# Fitting a minibinder to a Bacteroidota c-type cytochrome

The site on this c-type cytochrome from Bacteroidota is built largely from small or nonpolar residues, many of them in loops. Such a surface offers few charges to pair with, and a binder that covers its hydrophobic groups must also accommodate the polar backbone between them.

Target sequence: MKQIFMVLGMCLCSSFVMGQSALDDRMKRGKEIYNVQCIACHMETGDGIVGAFPPLAKSDYLLENIPRAAKEILGGLSGEIVVNGVTYNGVMPSHDLDPKALTDVLNYITNSWGNDHGLIPESLVKKAIN

Starting minibinder, 71 residues: QSLEMRRVLKLLHMLPYMGPNGKRILAKHVLRKAREIGPEALEEVKRIAIEEGLITPEELEEFLREVDAED

Predicted complex (target, then binder):
Amino acid sequence: MKQIFMVLGMCLCSSFVMGQSALDDRMKRGKEIYNVQCIACHMETGDGIVGAFPPLAKSDYLLENIPRAAKEILGGLSGEIVVNGVTYNGVMPSHDLDPKALTDVLNYITNSWGNDHGLIPESLVKKAIN
Amino acid sequence: QSLEMRRVLKLLHMLPYMGPNGKRILAKHVLRKAREIGPEALEEVKRIAIEEGLITPEELEEFLREVDAED
């Protein structure tokens, strides 16, 4: 009878590893989306082009407001913004991404290039774009 | 066209969406990248930029001069 409990305990330990796998899976899918829709302007390194396209890597603007980033990726961004003390005044077009894809790319950009935001749940993204 | 050239051309076509300072910075970046790819790529970018009205001939000369001065 005690042998059954030990087997169940080992299964539960496997479940804890799945949480880290969820972020890794989202980032993998997010990178594929980034490489199609974002990389030409924001670069593989997330550095953008200073003064033309803002960085995503270590971006104070991005990291201070993830719900805003979700809305801006989906609906586009125009007007003046300041990122890490540099002014940008160009247009980012809208992107046709469903909530799952938008969540995946947000997890990629907020956890790459020295960013360390942690897991963004799809529920947060859905609430932001409602 | 190479993947690198397709990305350079995508950036070139972003010029109409930039404010004046961003346009200058982006155009110079595009000219540098095209030059790095090769002389045929540079001439193609210059041709498209002028023919499609993305920059003026005066702007093109100024931006090339600025790129050369920064090297």
């Amino acid at each position: 009878m005690k042998q059954i409990f030990m087997v169940l305990g080992m299964c539960l330990c496997s479940s804890f590893v799945m949480g880290q796998s969820a972020l890794d899976d989202r980032m993998k899918r997010g990178k594929e989306i980034y490489n199609v829709q974002c990389i030409a302007c924001h670069m593989e390194t997330g550095d953008g082009i200073v003064g033309a396209f803002p960085p995503l890597a270590k971006s104070d603007y991005l990291l201070e407001n993830i719900p805003r980033a979700a809305k801006e990726i989906l609906g586009g961004l125009s007007g003046e913004i300041v990122v890490n003390g540099v002014t940008y005044n160009g247009v980012m077009p809208s992107h046709d991404l469903d909530p799952k894809a938008l969540t995946d790319v947000l997890n990629y950009i907020t956890n790459s290039w020295g960013n360390d935001h942690g897991l963004i749940p799809e529920s947060l993204v859905k609430k932001a774009i409602n | 066209q190479s993947l690198e050239m397709r990305r350079v051309l995508k950036l070139l076509h972003m010029l109409p969406y930039m404010g004046p300072n961003g346009k200058r910075i982006l155009a110079k970046h595009v000219l540098r990248k095209a030059r790095e790819i090769g002389p045929e790529a540079l001439e193609e970018v210059k041709r498209i930029a002028i023919e499609e009205g993305l920059i003026t001939p005066e702007e093109l000369e100024e931006f090339l001069r600025e790129v050369d001065a920064e090297d």

All structures and changes in binding described here were computed, and none was confirmed by measurement.

In the starting model, the binder's first helix laid Arg7 against target Ile39, Lys10 against Ala40, Leu11 against Ala40, Cys41 and Phe53, and Met14 against Phe53. Binder Tyr17 and Gly19 formed backbone hydrogen bonds with target Val91 and Asn89, respectively, while Met18 in the connecting loop covered target Ala52 and Phe53. From the second helix, Ile25 met target Gly51 and Ala52, Leu26 met Phe53, and His29 met Ile49. Each variant was compared with the reference, meaning the best design up to that point.

## H29M

The predicted verdict on H29M was an impaired binder. His29, in the binder's second helix, had rested against target Ile49, whereas the methionine variant could not be placed reliably on the target. A flexible chain may have been a poor substitute for a flat ring, and histidine stayed.

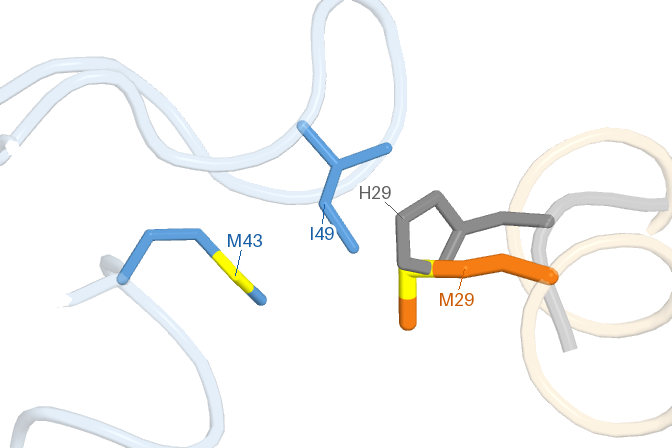
H29M is shown with the old side chain in gray, the new one in orange, and target Met43 and Ile49 in blue. Each close-up shows one of several predicted models, with close polar atoms joined by dashes; a bond that most other predictions lack is treated as absent in the text.

## H29L

H29L fell far short of the reference in predicted binding. Leucine would seem a natural partner for target Ile49, yet the histidine contact gave way to an uncertain binding geometry. Hydrophobicity alone was apparently insufficient here, and the mutation was dropped.

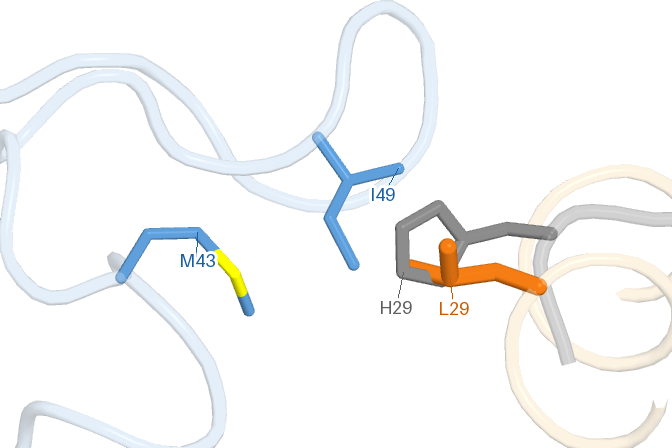
H29L is shown beside target Met43 and Ile49.

## L11M

With L11M, the binder was predicted to hold the target about as tightly as before. Leu11 had sat against target Ala40, Cys41 and Phe53, while methionine only grazed Ala40, Met43, Ile49 and Phe53. Its longer reach may have offset its looser fit. Leucine was retained.

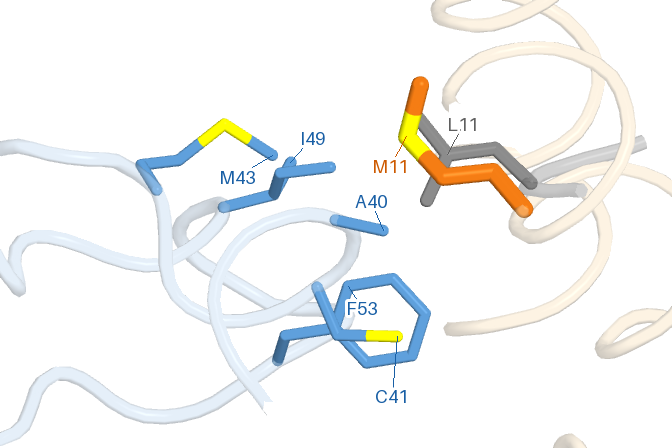
L11M is shown among target Ala40, Cys41, Met43, Ile49 and Phe53.

## L3I

For L3I, binding was expected to hold roughly steady. Neither side chain, near the start of the binder's first helix, made a lasting contact with the target, which probably explains the indifference. The reference was unchanged.

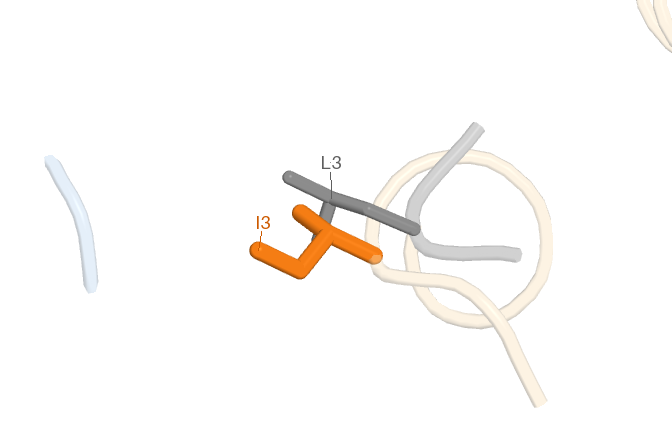
L3I is shown with no target residue close enough to be drawn.

## Y17H

The modelled interface after Y17H was about as stable as before. At the end of the binder's first helix, both residues leaned on target Val91 and formed a backbone hydrogen bond with it. A bond between main chains needs no particular side chain, and either ring seemed adequate for the packing. Tyr17 stayed.

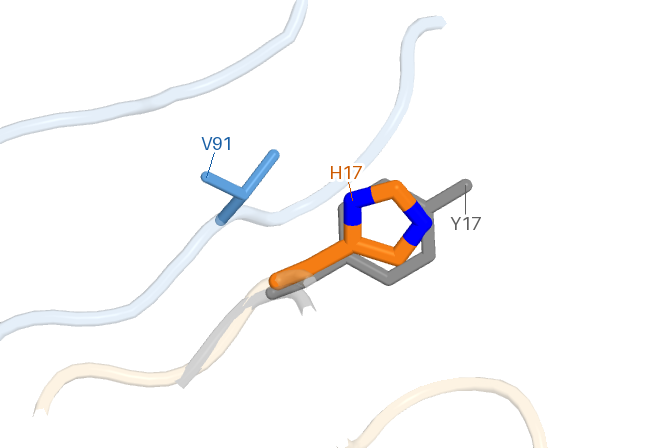
Y17H is shown next to target Val91.

## H29R

The computed verdict on H29R was a severely impaired binder. Where histidine had met target Ile49, arginine left no dependable arrangement to inspect. A long, charged side chain may suit this nonpolar patch badly, although charge could not explain the losses with methionine and leucine. All three lacked a ring, and none was kept.

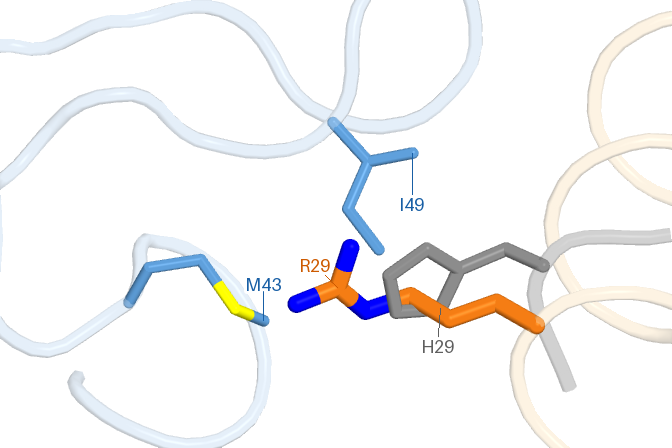
H29R is shown with target Met43 and Ile49.

## L11Y

L11Y was predicted to underperform the reference by a wide margin. Leucine's fit against target Ala40, Cys41 and Phe53 was replaced by a complex too uncertain to interpret. Since methionine had been tolerated, tyrosine's rigid bulk was a plausible cause. The variant was set aside.

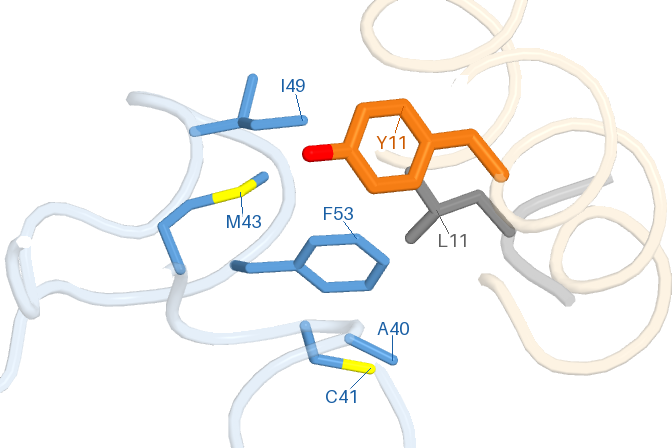
L11Y is shown amid target Ala40, Cys41, Met43, Ile49 and Phe53.

## M18G/H29Y

With M18G/H29Y, the binder was predicted to bind far more tightly, and this variant became the reference. In the binder's loop, Met18 had covered target Ala52 and Phe53, whereas glycine only brushed those residues, Asn89 and Gly90. Tyr29 lay against target Ile49, as histidine had.

The first helix also changed partners. Binder Leu11 exchanged target Cys41 for Ile49, Met14 gained target Ala40 and Cys41, and Arg7 left target Ile39. In the loop, Gly19 lost its backbone hydrogen bond with target Asn89. Glycine may have let the loop resettle while tyrosine supplied a broader ring, but neither mutation was tested alone, so the gain belonged to the pair.

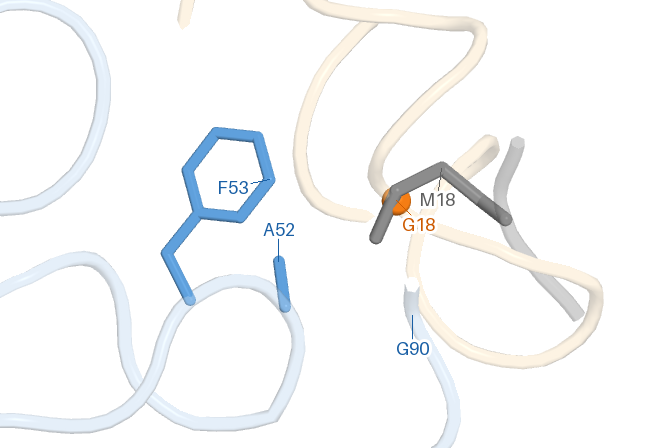
The M18G mutation is shown near target Ala52, Phe53 and Gly90.

## R7Y on M18G/H29Y

For R7Y, binding was expected to fall. In this reference, binder Arg7 formed a salt bridge from the first helix to target Glu44, while tyrosine lay against target Met43 instead. The new nonpolar contact apparently did not repay the lost charge pair, so arginine remained.

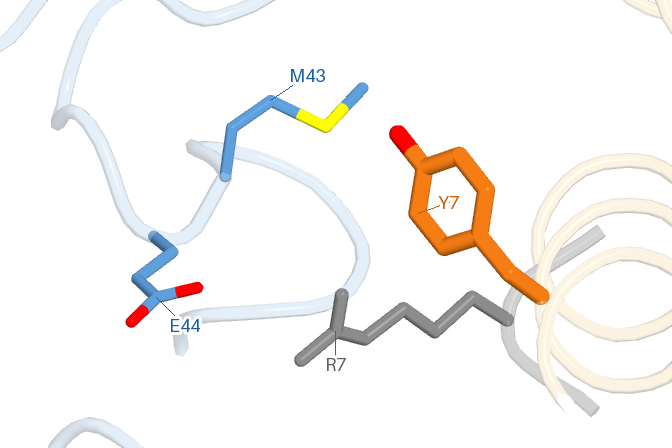
R7Y is shown beside target Met43 and Glu44.

## N21M

The interface after N21M was computed to be much less stable. Asn21, at the start of the binder's second helix, had only skimmed target Asn89, and methionine made similarly faint contact with target Thr87. These contacts did not explain so large a loss. Asparagine often stabilizes the beginning of a helix, which may have mattered here, and it was kept.

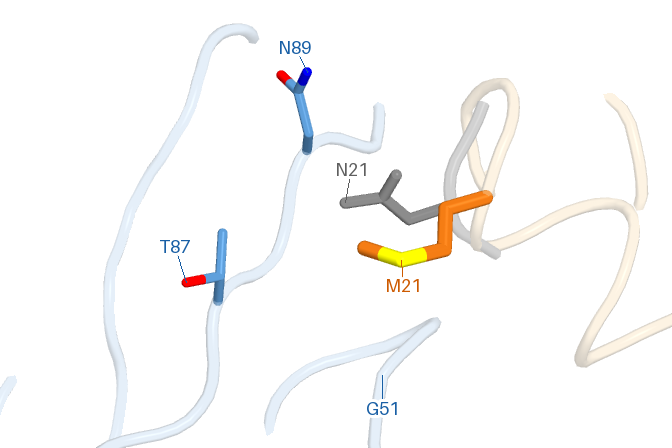
N21M is shown with target Gly51, Thr87 and Asn89.

## G18Q

The predicted verdict on G18Q was an improved binder, and it became the reference. In place of glycine's glancing contacts from the binder loop, glutamine rested on target Ala52 and hydrogen-bonded to its backbone. An amide on a flexible stem plausibly suited this mixture of nonpolar surface and exposed main chain.

Elsewhere, binder Arg7 regained target Ile39, and Leu11 returned from target Ile49 to Cys41. Binder Met14 and Tyr17 lost contact with target Ala40 and Phe53, respectively, so the effect was not purely local.

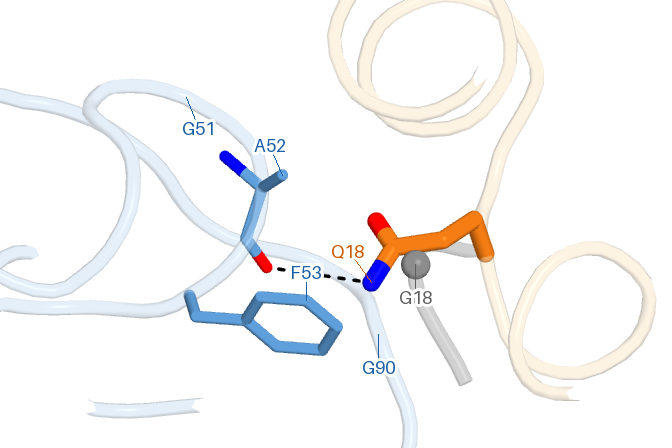
G18Q is shown against target Gly51, Ala52, Phe53 and Gly90.

## R7Y on M18Q/H29Y

In this background, R7Y trailed the reference by a large margin in predicted binding. Binder Arg7 had been lying along target Ile39, and tyrosine met target Ala40 instead. No salt bridge was at stake this time, so charge pairing could not be the whole explanation for the two losses. Arginine's reach and flexibility may have mattered in both, and it stayed.

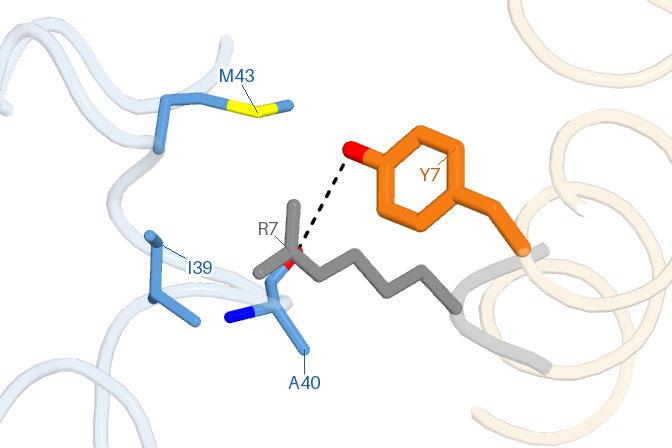
R7Y is shown near target Ile39, Ala40 and Met43.

## I25P

With I25P, the binder was predicted to bind far less tightly. Ile25 had covered target Gly51, whereas proline made only marginal contact with Ile49, Val50 and Ala52. Binder Gly22 gained a backbone hydrogen bond with target Gly51, but Gln18 lost its bond to target Ala52 and Arg7 left target Ile39. Proline lacks the amide hydrogen used in helical bonding and may have distorted the second helix. Isoleucine was retained.

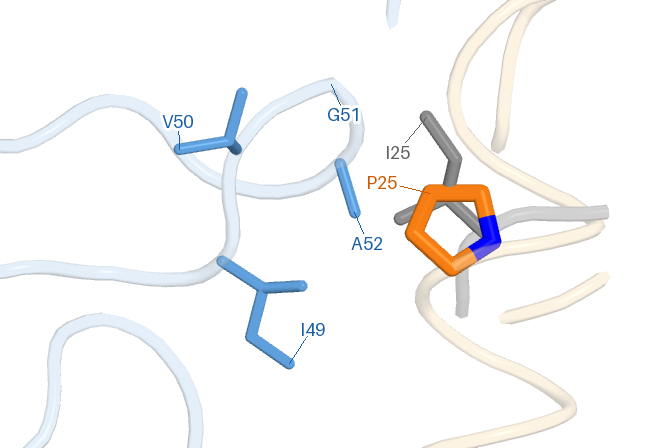
I25P is shown alongside target Ile49, Val50, Gly51 and Ala52.

## G22V

For G22V, binding was expected to rise, and the mutation was carried into the reference. Gly22, early in the binder's second helix, had scarcely reached target Gly51 and Ala52. Valine settled against Ala52 and Gly90, probably filling space left open by these small target residues.

Binder Lys10 gained a hydrogen bond to the backbone of target Val36, and Leu11 picked up target Ala40 and Ile49. In exchange, binder Leu11 and Met14 both left target Phe53, and Tyr17 lost its backbone bond with target Val91. In the resulting model, binder Gln18 bonded to that valine's backbone.

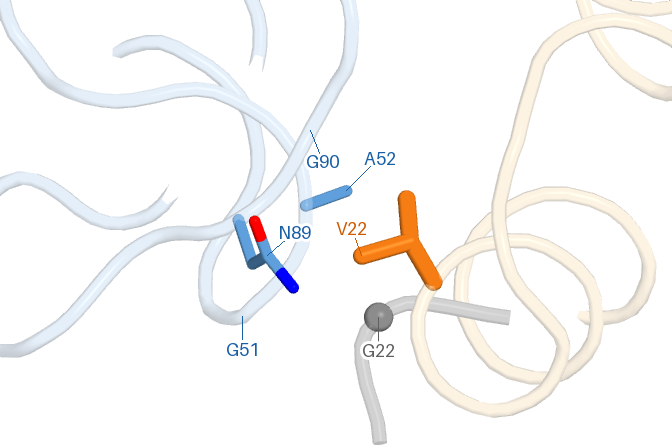
G22V is shown among target Gly51, Ala52, Asn89 and Gly90.

## Q18T/Y29M

The modelled interface after Q18T/Y29M was far less stable. Besides its hydrogen bond, binder Gln18 had contacted target Phe53 and Val91, while Tyr29 had covered target Met43 and Ile49. The variant had no trustworthy placement. Threonine may have been too short, and methionine had already fared poorly at position 29, but the loss could not be apportioned between them. Neither was kept.

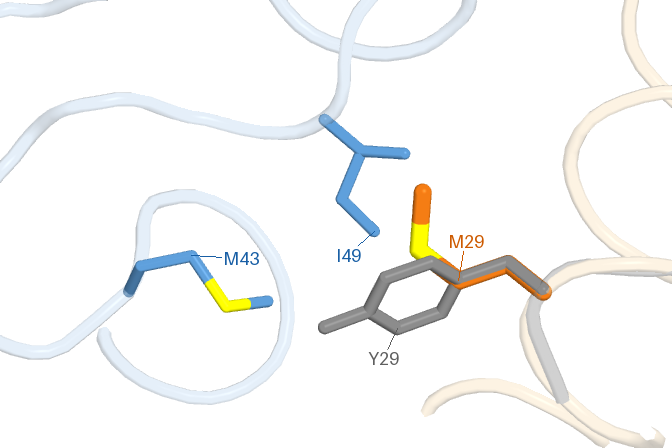
Y29M is shown near target Met43 and Ile49, with the variant laid onto the earlier design's pose.

## Q18D

The computed verdict on Q18D was a greatly impaired binder. Glutamine had reached from the binder loop to target Phe53 and Val91, but with aspartate the binding geometry was unresolved. Aspartate is shorter, cannot ordinarily donate a side-chain hydrogen bond, and would bring a charge to a nonpolar surface. Any of these could have contributed, and Gln18 remained.

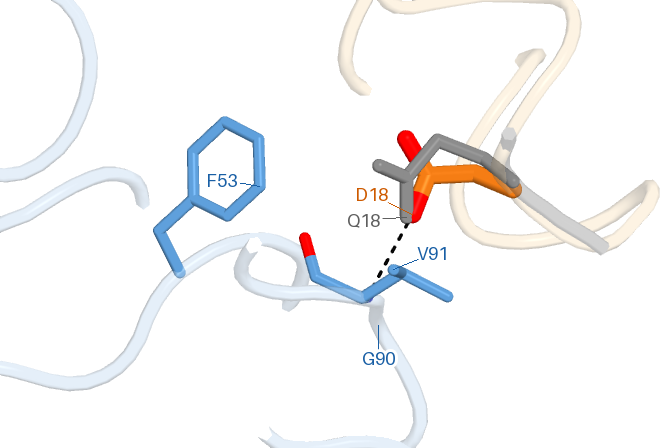
Q18D is shown with target Phe53, Gly90 and Val91.

## L11F

L11F stood far below the reference in predicted binding and was dropped. Binder Leu11 had nestled among target Ala40, Cys41 and Ile49, while phenylalanine yielded no reliable complex. Together with the tyrosine result in an earlier background, this suggested that the difficulty lay in the aromatic ring, with or without a hydroxyl.

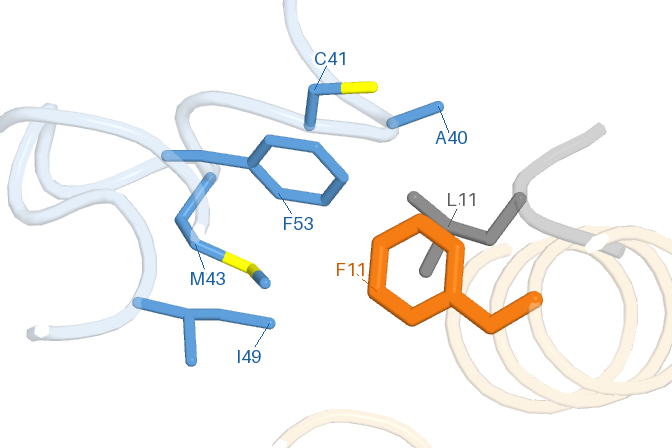
L11F is shown among target Ala40, Cys41, Met43, Ile49 and Phe53.

## The resulting design: M18Q/G22V/H29Y

The best design was the G22V variant, which also carried Tyr29 and, by way of glycine, Gln18. It was predicted to bind far better than the starting design, and its interface was modelled with confidence.

Final sequence: QSLEMRRVLKLLHMLPYQGPNVKRILAKYVLRKAREIGPEALEEVKRIAIEEGLITPEELEEFLREVDAED

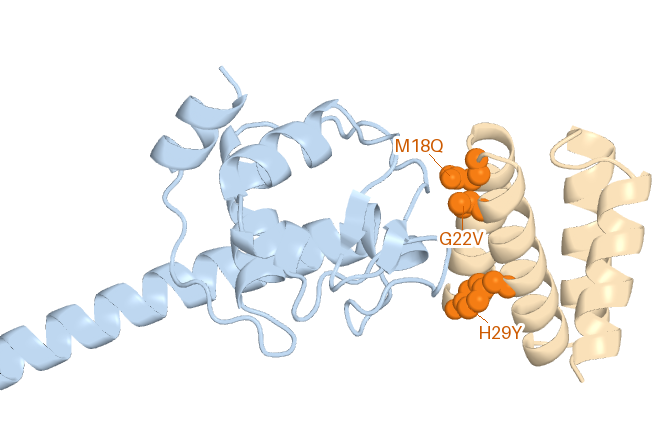
The whole final complex is shown with the target in pale blue, the binder in pale orange, and the side chains of M18Q/G22V/H29Y as orange spheres.

## What this target wants from a binder

The predictions favored a first helix that laid Arg7, Lys10 and Leu11 across target Ile39, Ala40 and Cys41, with Lys10 bonding to the backbone of target Val36 and Met14 reaching target Pro93. Position 7 did better with long, flexible arginine than with tyrosine, and position 11 suited a nonaromatic hydrophobic side chain, either leucine or methionine.

In the binder's loop, they favored a neutral side chain at position 18 that could both pack and hydrogen-bond to target backbone, as glutamine did. In the second helix, the preferred arrangement put compact Val22 against target Ala52 and Gly90, Ile25 over target Gly51, and an aromatic ring at position 29 against target Met43 and Ile49, although tyrosine's own contribution was never isolated. Binder Leu26 covered target Phe53 but, like Lys10 and Met14, was never varied.

The predictions argued against aromatic residues at position 11, aspartate at 18, methionine in place of Asn21, proline at 25, and methionine, leucine or arginine at 29. The mutations tried at positions 3 and 17 made little difference. Overall, they favored nonpolar groups sized to their particular patch, together with hydrogen bonds to the target's exposed backbone.